# A nanobody against a Kutzneria helix-turn-helix domain protein

Target, a helix-turn-helix domain protein from Kutzneria: MHESRDTESATFGALADPSRRAVLRLLSEHPELTASQIAAGFHHIGRTAVSTHLRILREAGLVQERRQGRFRLYSLRTRPVEEAVTVLSRLVTTHRHQPHHRVEQPIRLTGG

Starting nanobody, numbered sequentially along the chain: EVQLVESGGGLVQAGGSLRLSCVASGIISSDNMMAWYRQPPGNERDWVATIGDGQPTYADSVKGRFTVSRDNAKNTLYLQMNSLEPEDTATYYCWDFDNIIWGQGTLVTVSS

In silico complex, binder last:
Amino acid sequence: MHESRDTESATFGALADPSRRAVLRLLSEHPELTASQIAAGFHHIGRTAVSTHLRILREAGLVQERRQGRFRLYSLRTRPVEEAVTVLSRLVTTHRHQPHHRVEQPIRLTGG
Amino acid sequence: EVQLVESGGGLVQAGGSLRLSCVASGIISSDNMMAWYRQPPGNERDWVATIGDGQPTYADSVKGRFTVSRDNAKNTLYLQMNSLEPEDTATYYCWDFDNIIWGQGTLVTVSS
């Protein structure tokens, strides 16, 4: 229970930042990229900030890191994204399927 | 514009061998980091092997059975696949990290 909630919180925390979402979008378009290649796509936020974003994303399980010689390679992990989508979808689905959520009064706007 | 074209896929019985080729349309450096990936039907793309200026590396599932190599004079990357198993069935892609490009893939089907 604690670990499931901690993992979910880490995922949504990592997704909250627009720069981190942009990094995930870039990674979704390629099989893997080096840290330098990712940084090149984000000149406006500096290389140190990109490294921090990659660490946060990796710790949240949203990117995978592997080494090849002197390079660190990053790829998107789709499973935690799918789980986050499922969490949000369940909120909508549960609310919509509660038959007594709200009693609507008749509305006479158009008589349609 | 640089393109990668994979070939050599086909239908093979379990235990058999295939050699895949990936030909670049432009000149690539002898030190380009290049890799093979595969996507089994209905699944995510998985890393298979990487070659750069050092020793090649392999995913655990193919180590000892697959060998990646290249012929720089021909701008061609190879994947020799031996002792094929049905689990090796996938579309195989090559990726050039330096040119940020990958091909359309070549289908390998391993029948039992």

All structures and outcomes here were computed, not measured.

## CDR3 and the target's H30–Q37 stretch

There was reason to expect that D98N+I100V, both in the binder's CDR3, would strengthen binding. Position 98 had no steady contact before or after losing its charge. I100 had packed against target Q37, whereas the smaller V100 only grazed H30 and Q37. These contacts did not explain the gain. The mutant became the current lead.

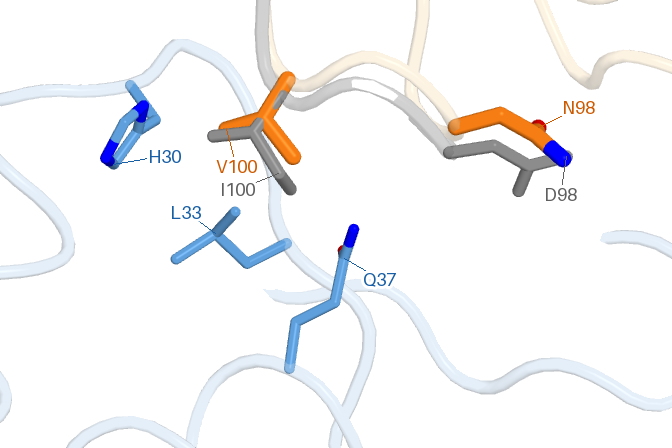
D98N+I100V near target H30, L33 and Q37, with old side chains gray, new ones orange and target residues blue. The close-ups each come from a single predicted structure, whose polar contacts are dashed; some don't hold up in repeat predictions, and the text doesn't count them.

With T57I+F97W, predicted affinity sank far below the current lead, and no reliable binding pose emerged. In CDR2, T57 had hydrogen-bonded to and packed against target Q68. In CDR3, F97 had rested on target E32 and L73, its backbone bonded to Q37. Isoleucine lacks a hydroxyl and tryptophan is bulkier, so either could have been responsible.

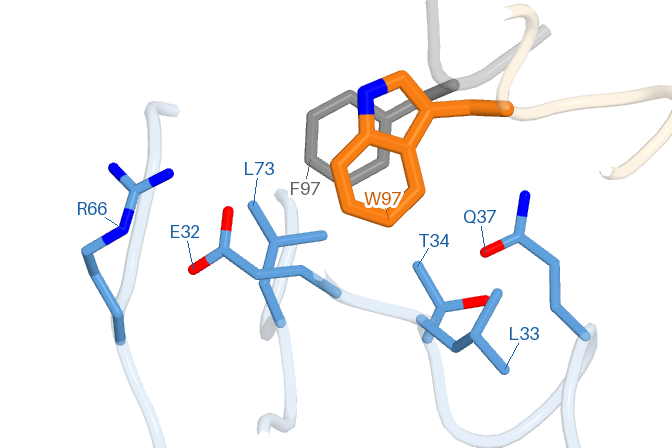
F97W with target E32, R66 and L73.

## CDR2 and the target's R66–Q68 strand

One would have expected T57S to bind more weakly than the current lead. Serine kept the hydrogen bond to target Q68 but lost the packing, suggesting that threonine's methyl group helped in this design.

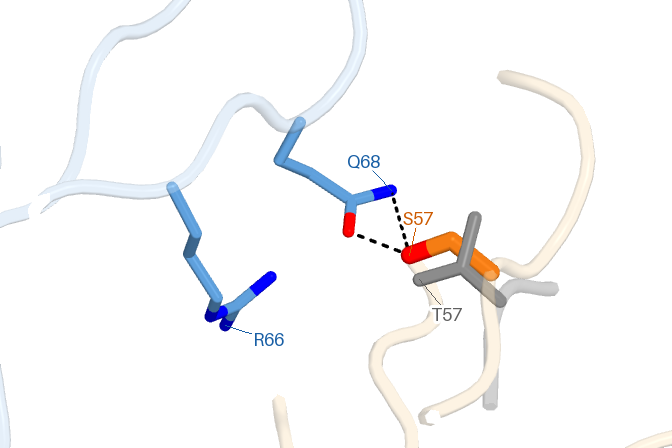
T57S beside target R66 and Q68.

Had the binder taken on T50I+T57H, the predicted result would have been a large loss of binding, with no dependable pose. T50, also in CDR2, had hydrogen-bonded to target R66 and packed on Q68. Both threonines facing this polar strand gave way to larger residues without hydroxyls, and their effects could not be separated.

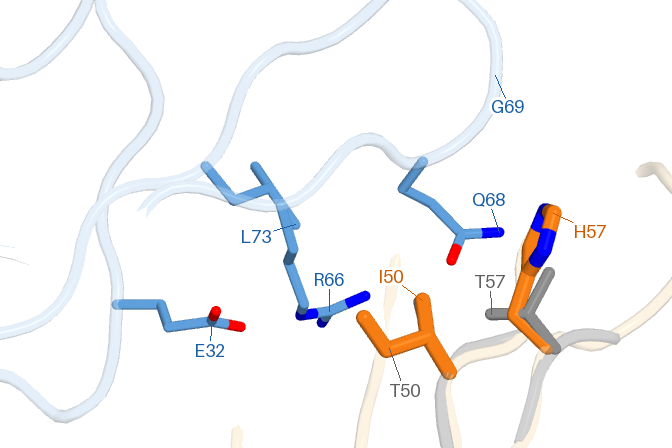
T50I+T57H laid onto the earlier pose, near target R66 and Q68.

For T50D+W95H, the computed verdict was severe impairment, and the binder could not be placed with confidence. Besides altering the contact with target R66, the mutant shrank CDR3's W95, which had covered target H30 and P31 and bonded to the E32 backbone. Histidine offers much less surface for such packing.

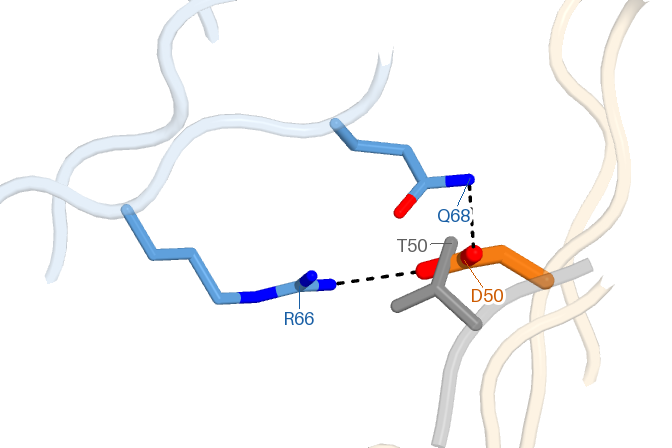
T50D beside target R66 and Q68.

## CDR3 and its CDR2 partners across E32, Q68 and L73

Under F97Y, the modelled interaction was strongly disfavoured. Tyrosine only added a hydroxyl to the ring lying on target E32 and L73, yet no trustworthy pose remained. The contacts offered no explanation for so large an effect in this design.

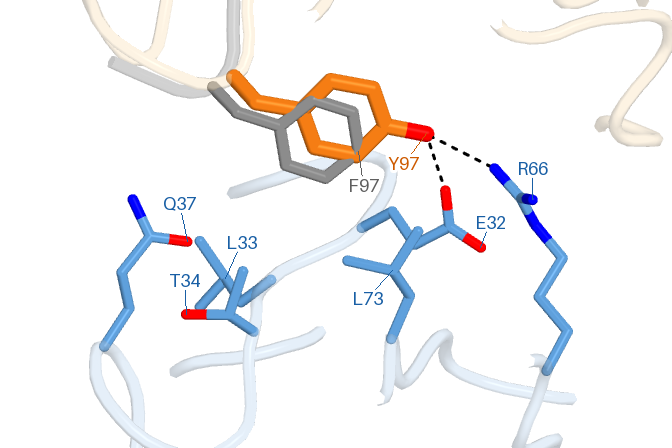
F97Y among target E32, R66 and L73.

There was reason to expect far weaker binding from T57P+V100F, which also lacked a convincing pose. Proline removed the hydroxyl that bonded to target Q68 and would constrain the backbone. Phenylalanine put a large ring where valine had just brushed target H30 and Q37.

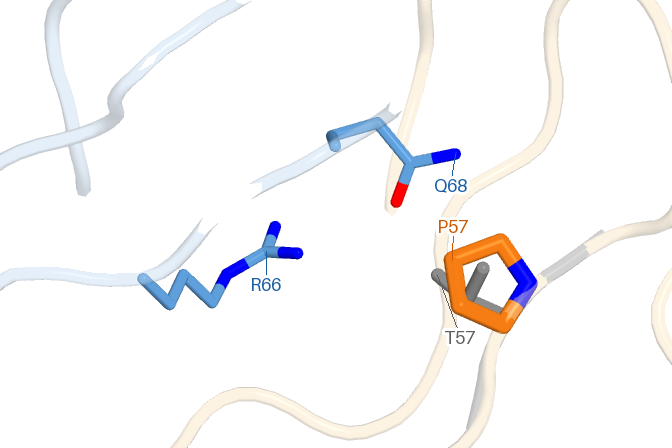
T57P laid onto the earlier pose, beside target R66 and Q68.

The affinity of D53N+F97R probably fell well below the current lead, and its placement was uncertain. In CDR2, D53 had only lightly touched target R70 in this lead, and asparagine removed its complementary charge. Arginine at 97 could in principle pair with target E32, but might also repel nearby R66.

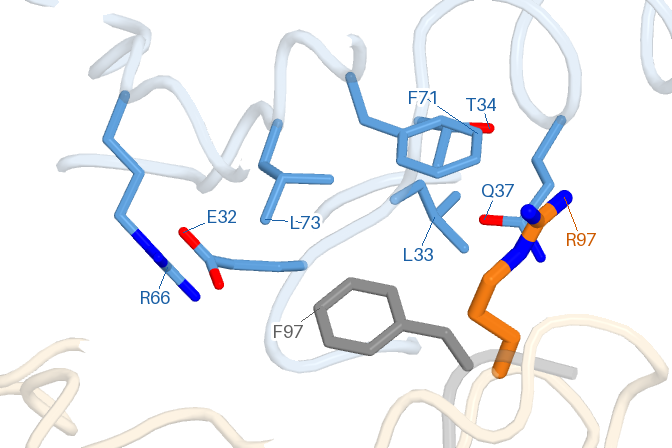
F97R laid onto the earlier pose, among target E32, R66 and L73.

One would have expected T57Q+F97N to bind much more weakly. Glutamine lengthened the side chain facing target Q68, while asparagine replaced the ring on E32 and L73 with a small amide. Both can form hydrogen bonds, but without a reliable pose none could be assigned.

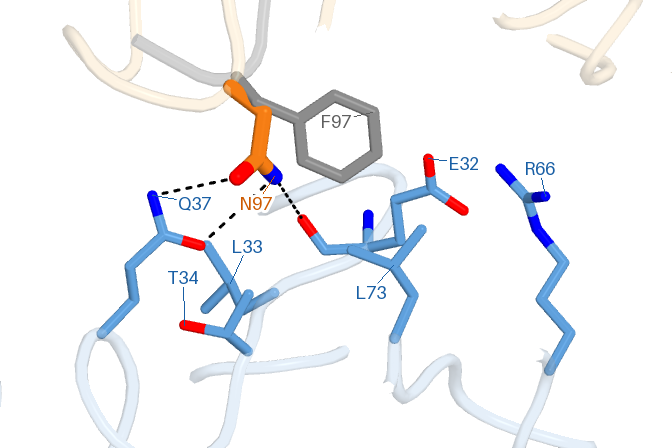
F97N with target E32, Q37 and L73.

Had the binder acquired D53E+F97L, a steep loss of binding would have been expected. The mutations preserved the negative charge near target R70 and the hydrophobic character near L73, yet gave no credible pose. Keeping the chemical class while changing shape was apparently not enough here.

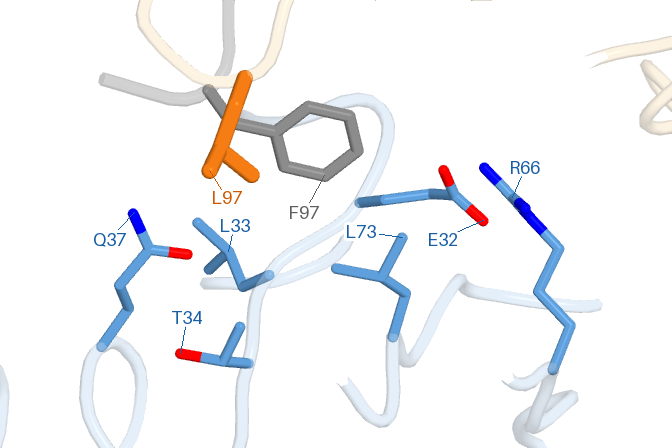
F97L with target E32, Q37 and L73.

With W95F+F97Y introduced, the predicted verdict was again heavy impairment, with no settled pose. Phenylalanine lacks the indole NH that presumably bonded to the target's E32 backbone. However, F97Y alone had already been very damaging to this lead, so the cost of W95F stayed unknown.

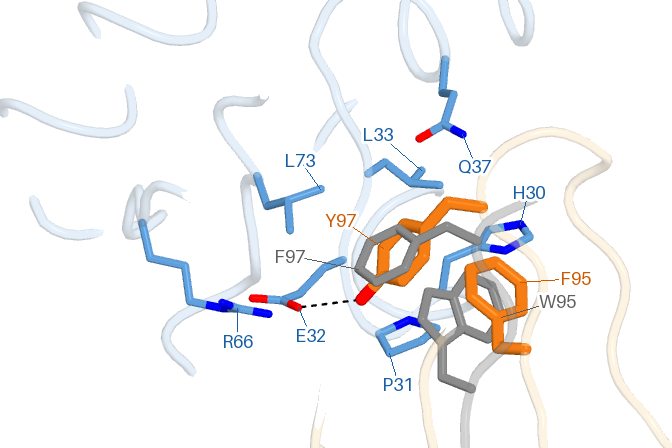
W95F+F97Y near target H30, P31, E32 and L73.

## CDR1 and CDR2 facing Q68

Under T50D alone, binding was predicted to be strongly disfavoured, with no secure pose. This mutation was therefore sufficient to account for the T50D+W95H result. Aspartate might seem a natural partner for target R66, but it probably fitted less well than threonine, which both bonded to R66 and packed on Q68.

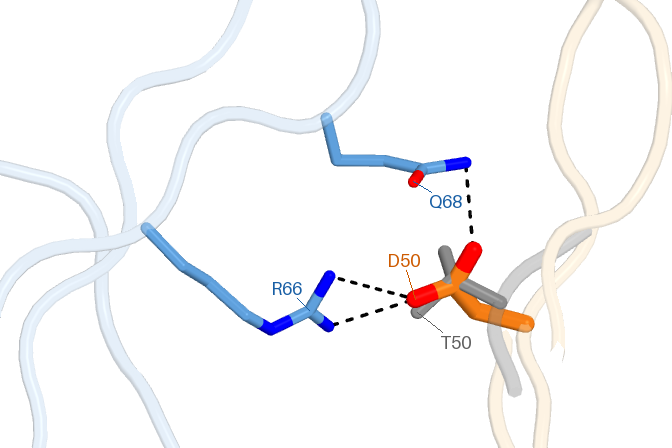
T50D next to target R66 and Q68.

There was reason to expect that M33E+T50A would greatly weaken binding, and the pose was again unresolved. In CDR1, M33 had packed on target Q68 and F71, whose ring is a poor neighbour for a carboxylate. Alanine also removed the hydroxyl that bonded to target R66. None of the mutants from T57I+F97W to this one was carried forward.

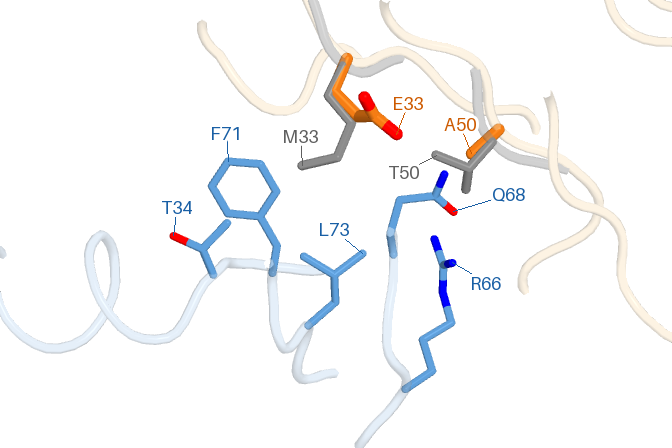
M33E+T50A laid onto the earlier pose, near target R66, Q68 and F71.

## The CDR2 turn, the Q68–F71 loop and CDR3

With P56A+V100L, affinity probably rose above the current lead. In CDR2, P56 had made no steady contact, while A56 grazed target Q68. L100 lightly touched target L33 and Q37, where valine had brushed H30 and Q37.

The clearer changes lay elsewhere. The binder's G52 backbone now bonded to target Q68, and D53 packed on target R70 and bonded to its backbone, while framework residues E44 and D46 lost contact with target R77. Removing proline may have let CDR2 settle against the target, although neither mutation was tested alone. This mutant became the current lead.

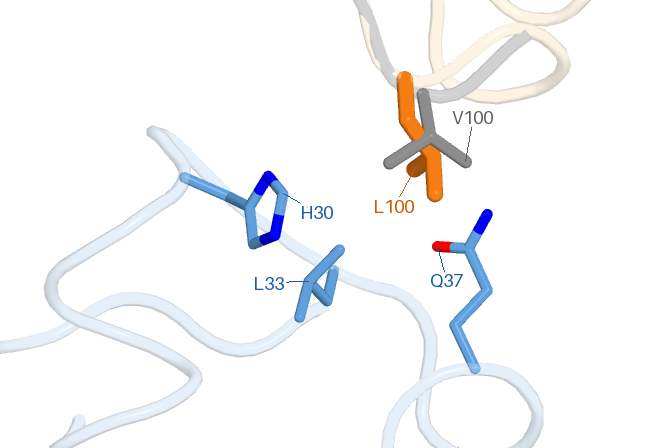
V100L near target H30, L33 and Q37.

One would have expected D53Q+F97N to bind about as tightly as this new lead, which was retained. Q53 kept contact with target F71 but lost aspartate's salt bridge and other contacts with R70 and G69. N97 gave up the ring's packing, kept its backbone bond to target Q37 and bonded to the E32 backbone, which W95 no longer did. New bonds from binder Q55 to the target's G69 backbone and from T57 to R66 may have compensated.

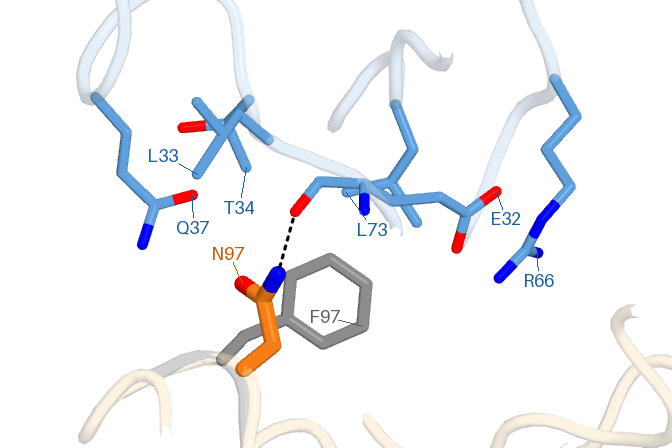
F97N among target E32, L33, Q37 and L73.

Had this lead taken on T57S, the modelled result would have been little change in binding, and it was not adopted. As before, serine kept the hydrogen bond to target Q68 and lost the packing. The methyl group seemed to matter less now, perhaps because CDR2 had other contacts to hold it.

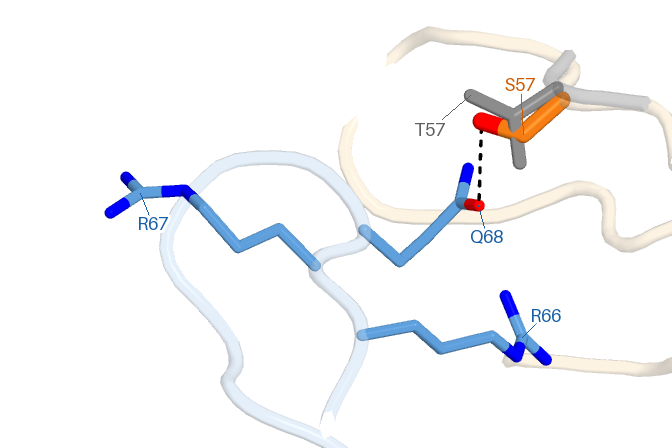
T57S beside target R66, R67 and Q68.

For G52V+A56P, the computed verdict was impairment. V52 packed on target Q68, but glycine's backbone bond to it disappeared, and the restored proline made no steady contact. Binder D53 lost its packing on target R70 and F71 and its bond to the R70 backbone. Framework contacts from E44 and R45 to target R77 apparently did not make up for this.

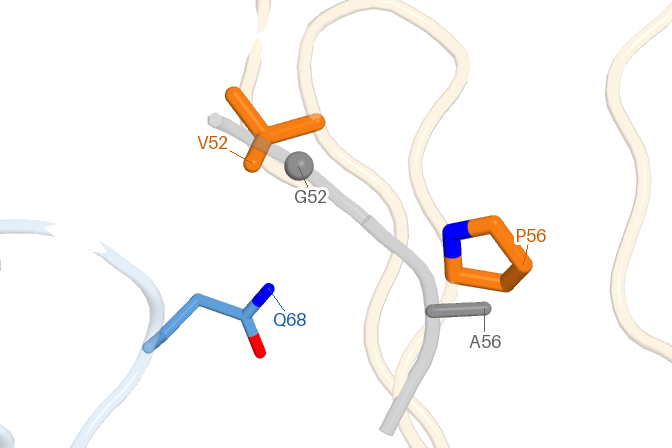
G52V+A56P beside target Q68.

Under G52V alone, the predicted interaction was also disfavoured. Valine merely skimmed target Q68, and the same G52 and D53 contacts vanished even without proline. Glycine probably allowed a close approach or backbone conformation that branched valine could not.

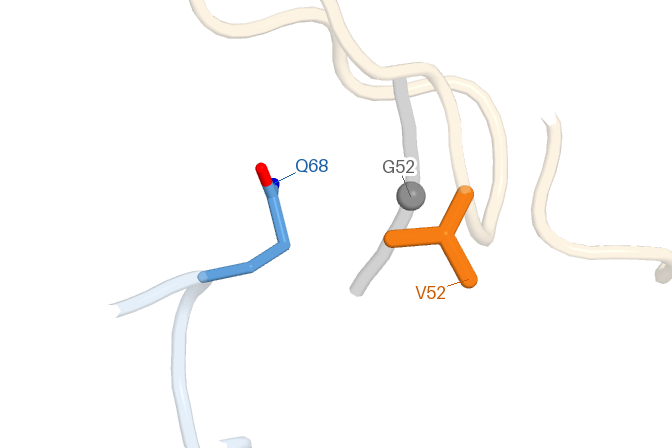
G52V beside target Q68.

There was reason to expect that F97Y would strengthen binding of the current lead. Y97 kept the packing on target E32 and L73 and the backbone bond to Q37, lost contact with L33, and added hydrogen bonds to E32 and R66. Its hydroxyl plausibly suited these charged neighbours.

Binder Q55 and T57 gained bonds to the target's G69 backbone and R66, respectively, and L100 packed on H30. Meanwhile, binder Y37 lost its packing on E32, W95 its bond to the E32 backbone, and E44 its bond to target T78. The same mutation had been very damaging before P56A+V100L, so its value apparently depended on that background. This mutant became the current lead.

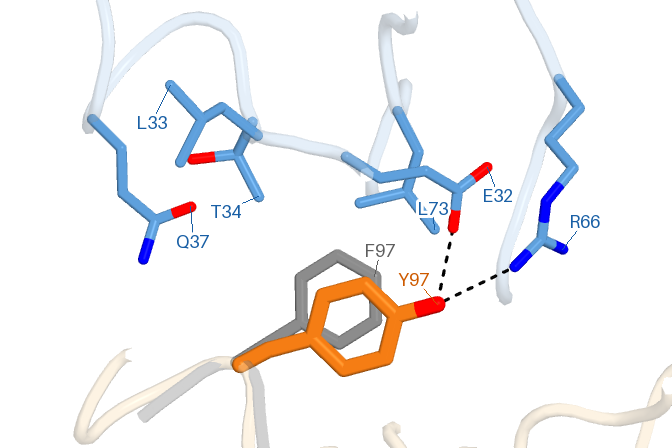
F97Y amid target E32, Q37, R66 and L73.

## The whole interface

The best design carried P56A+F97Y+D98N+I100L relative to the start and was predicted to bind far better, with a confidently modelled interface.

Final nanobody: EVQLVESGGGLVQAGGSLRLSCVASGIISSDNMMAWYRQPPGNERDWVATIGDGQATYADSVKGRFTVSRDNAKNTLYLQMNSLEPEDTATYYCWDYNNLIWGQGTLVTVSS

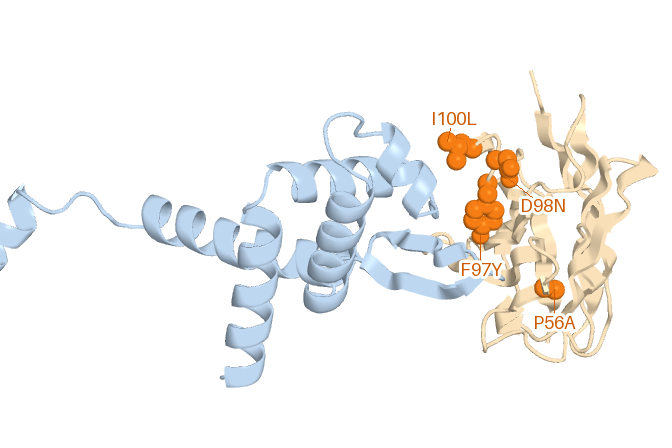
The final complex, with the target pale blue, the binder pale orange and side chains differing from the start as orange spheres.

Along the target's R66–F71 stretch, the predictions favoured small, hydrogen-bonding CDR2 residues: threonine at 50, glycine at 52, and threonine at 57, where serine was tolerated only in the later background. Binder D53 supplied a negative charge for target R70, though it could be replaced alongside F97N. Binder M33 packed on Q68 and F71, and W47 on R66.

Around target H30–E32, the favoured design placed binder Y37, W95 and W102 against P31, and L100 against H30. At 97, the predictions preferred tyrosine, packing on L73 and bonding to E32 and R66, but only once A56 and L100 were present.

The predictions argued against aspartate at 50, valine at 52, and assuming that a mutation behaves alike in every background. Larger residues or proline at 57, smaller rings at 95 and glutamate at 33 appeared only in poorly faring pairs, so the case against them was less certain.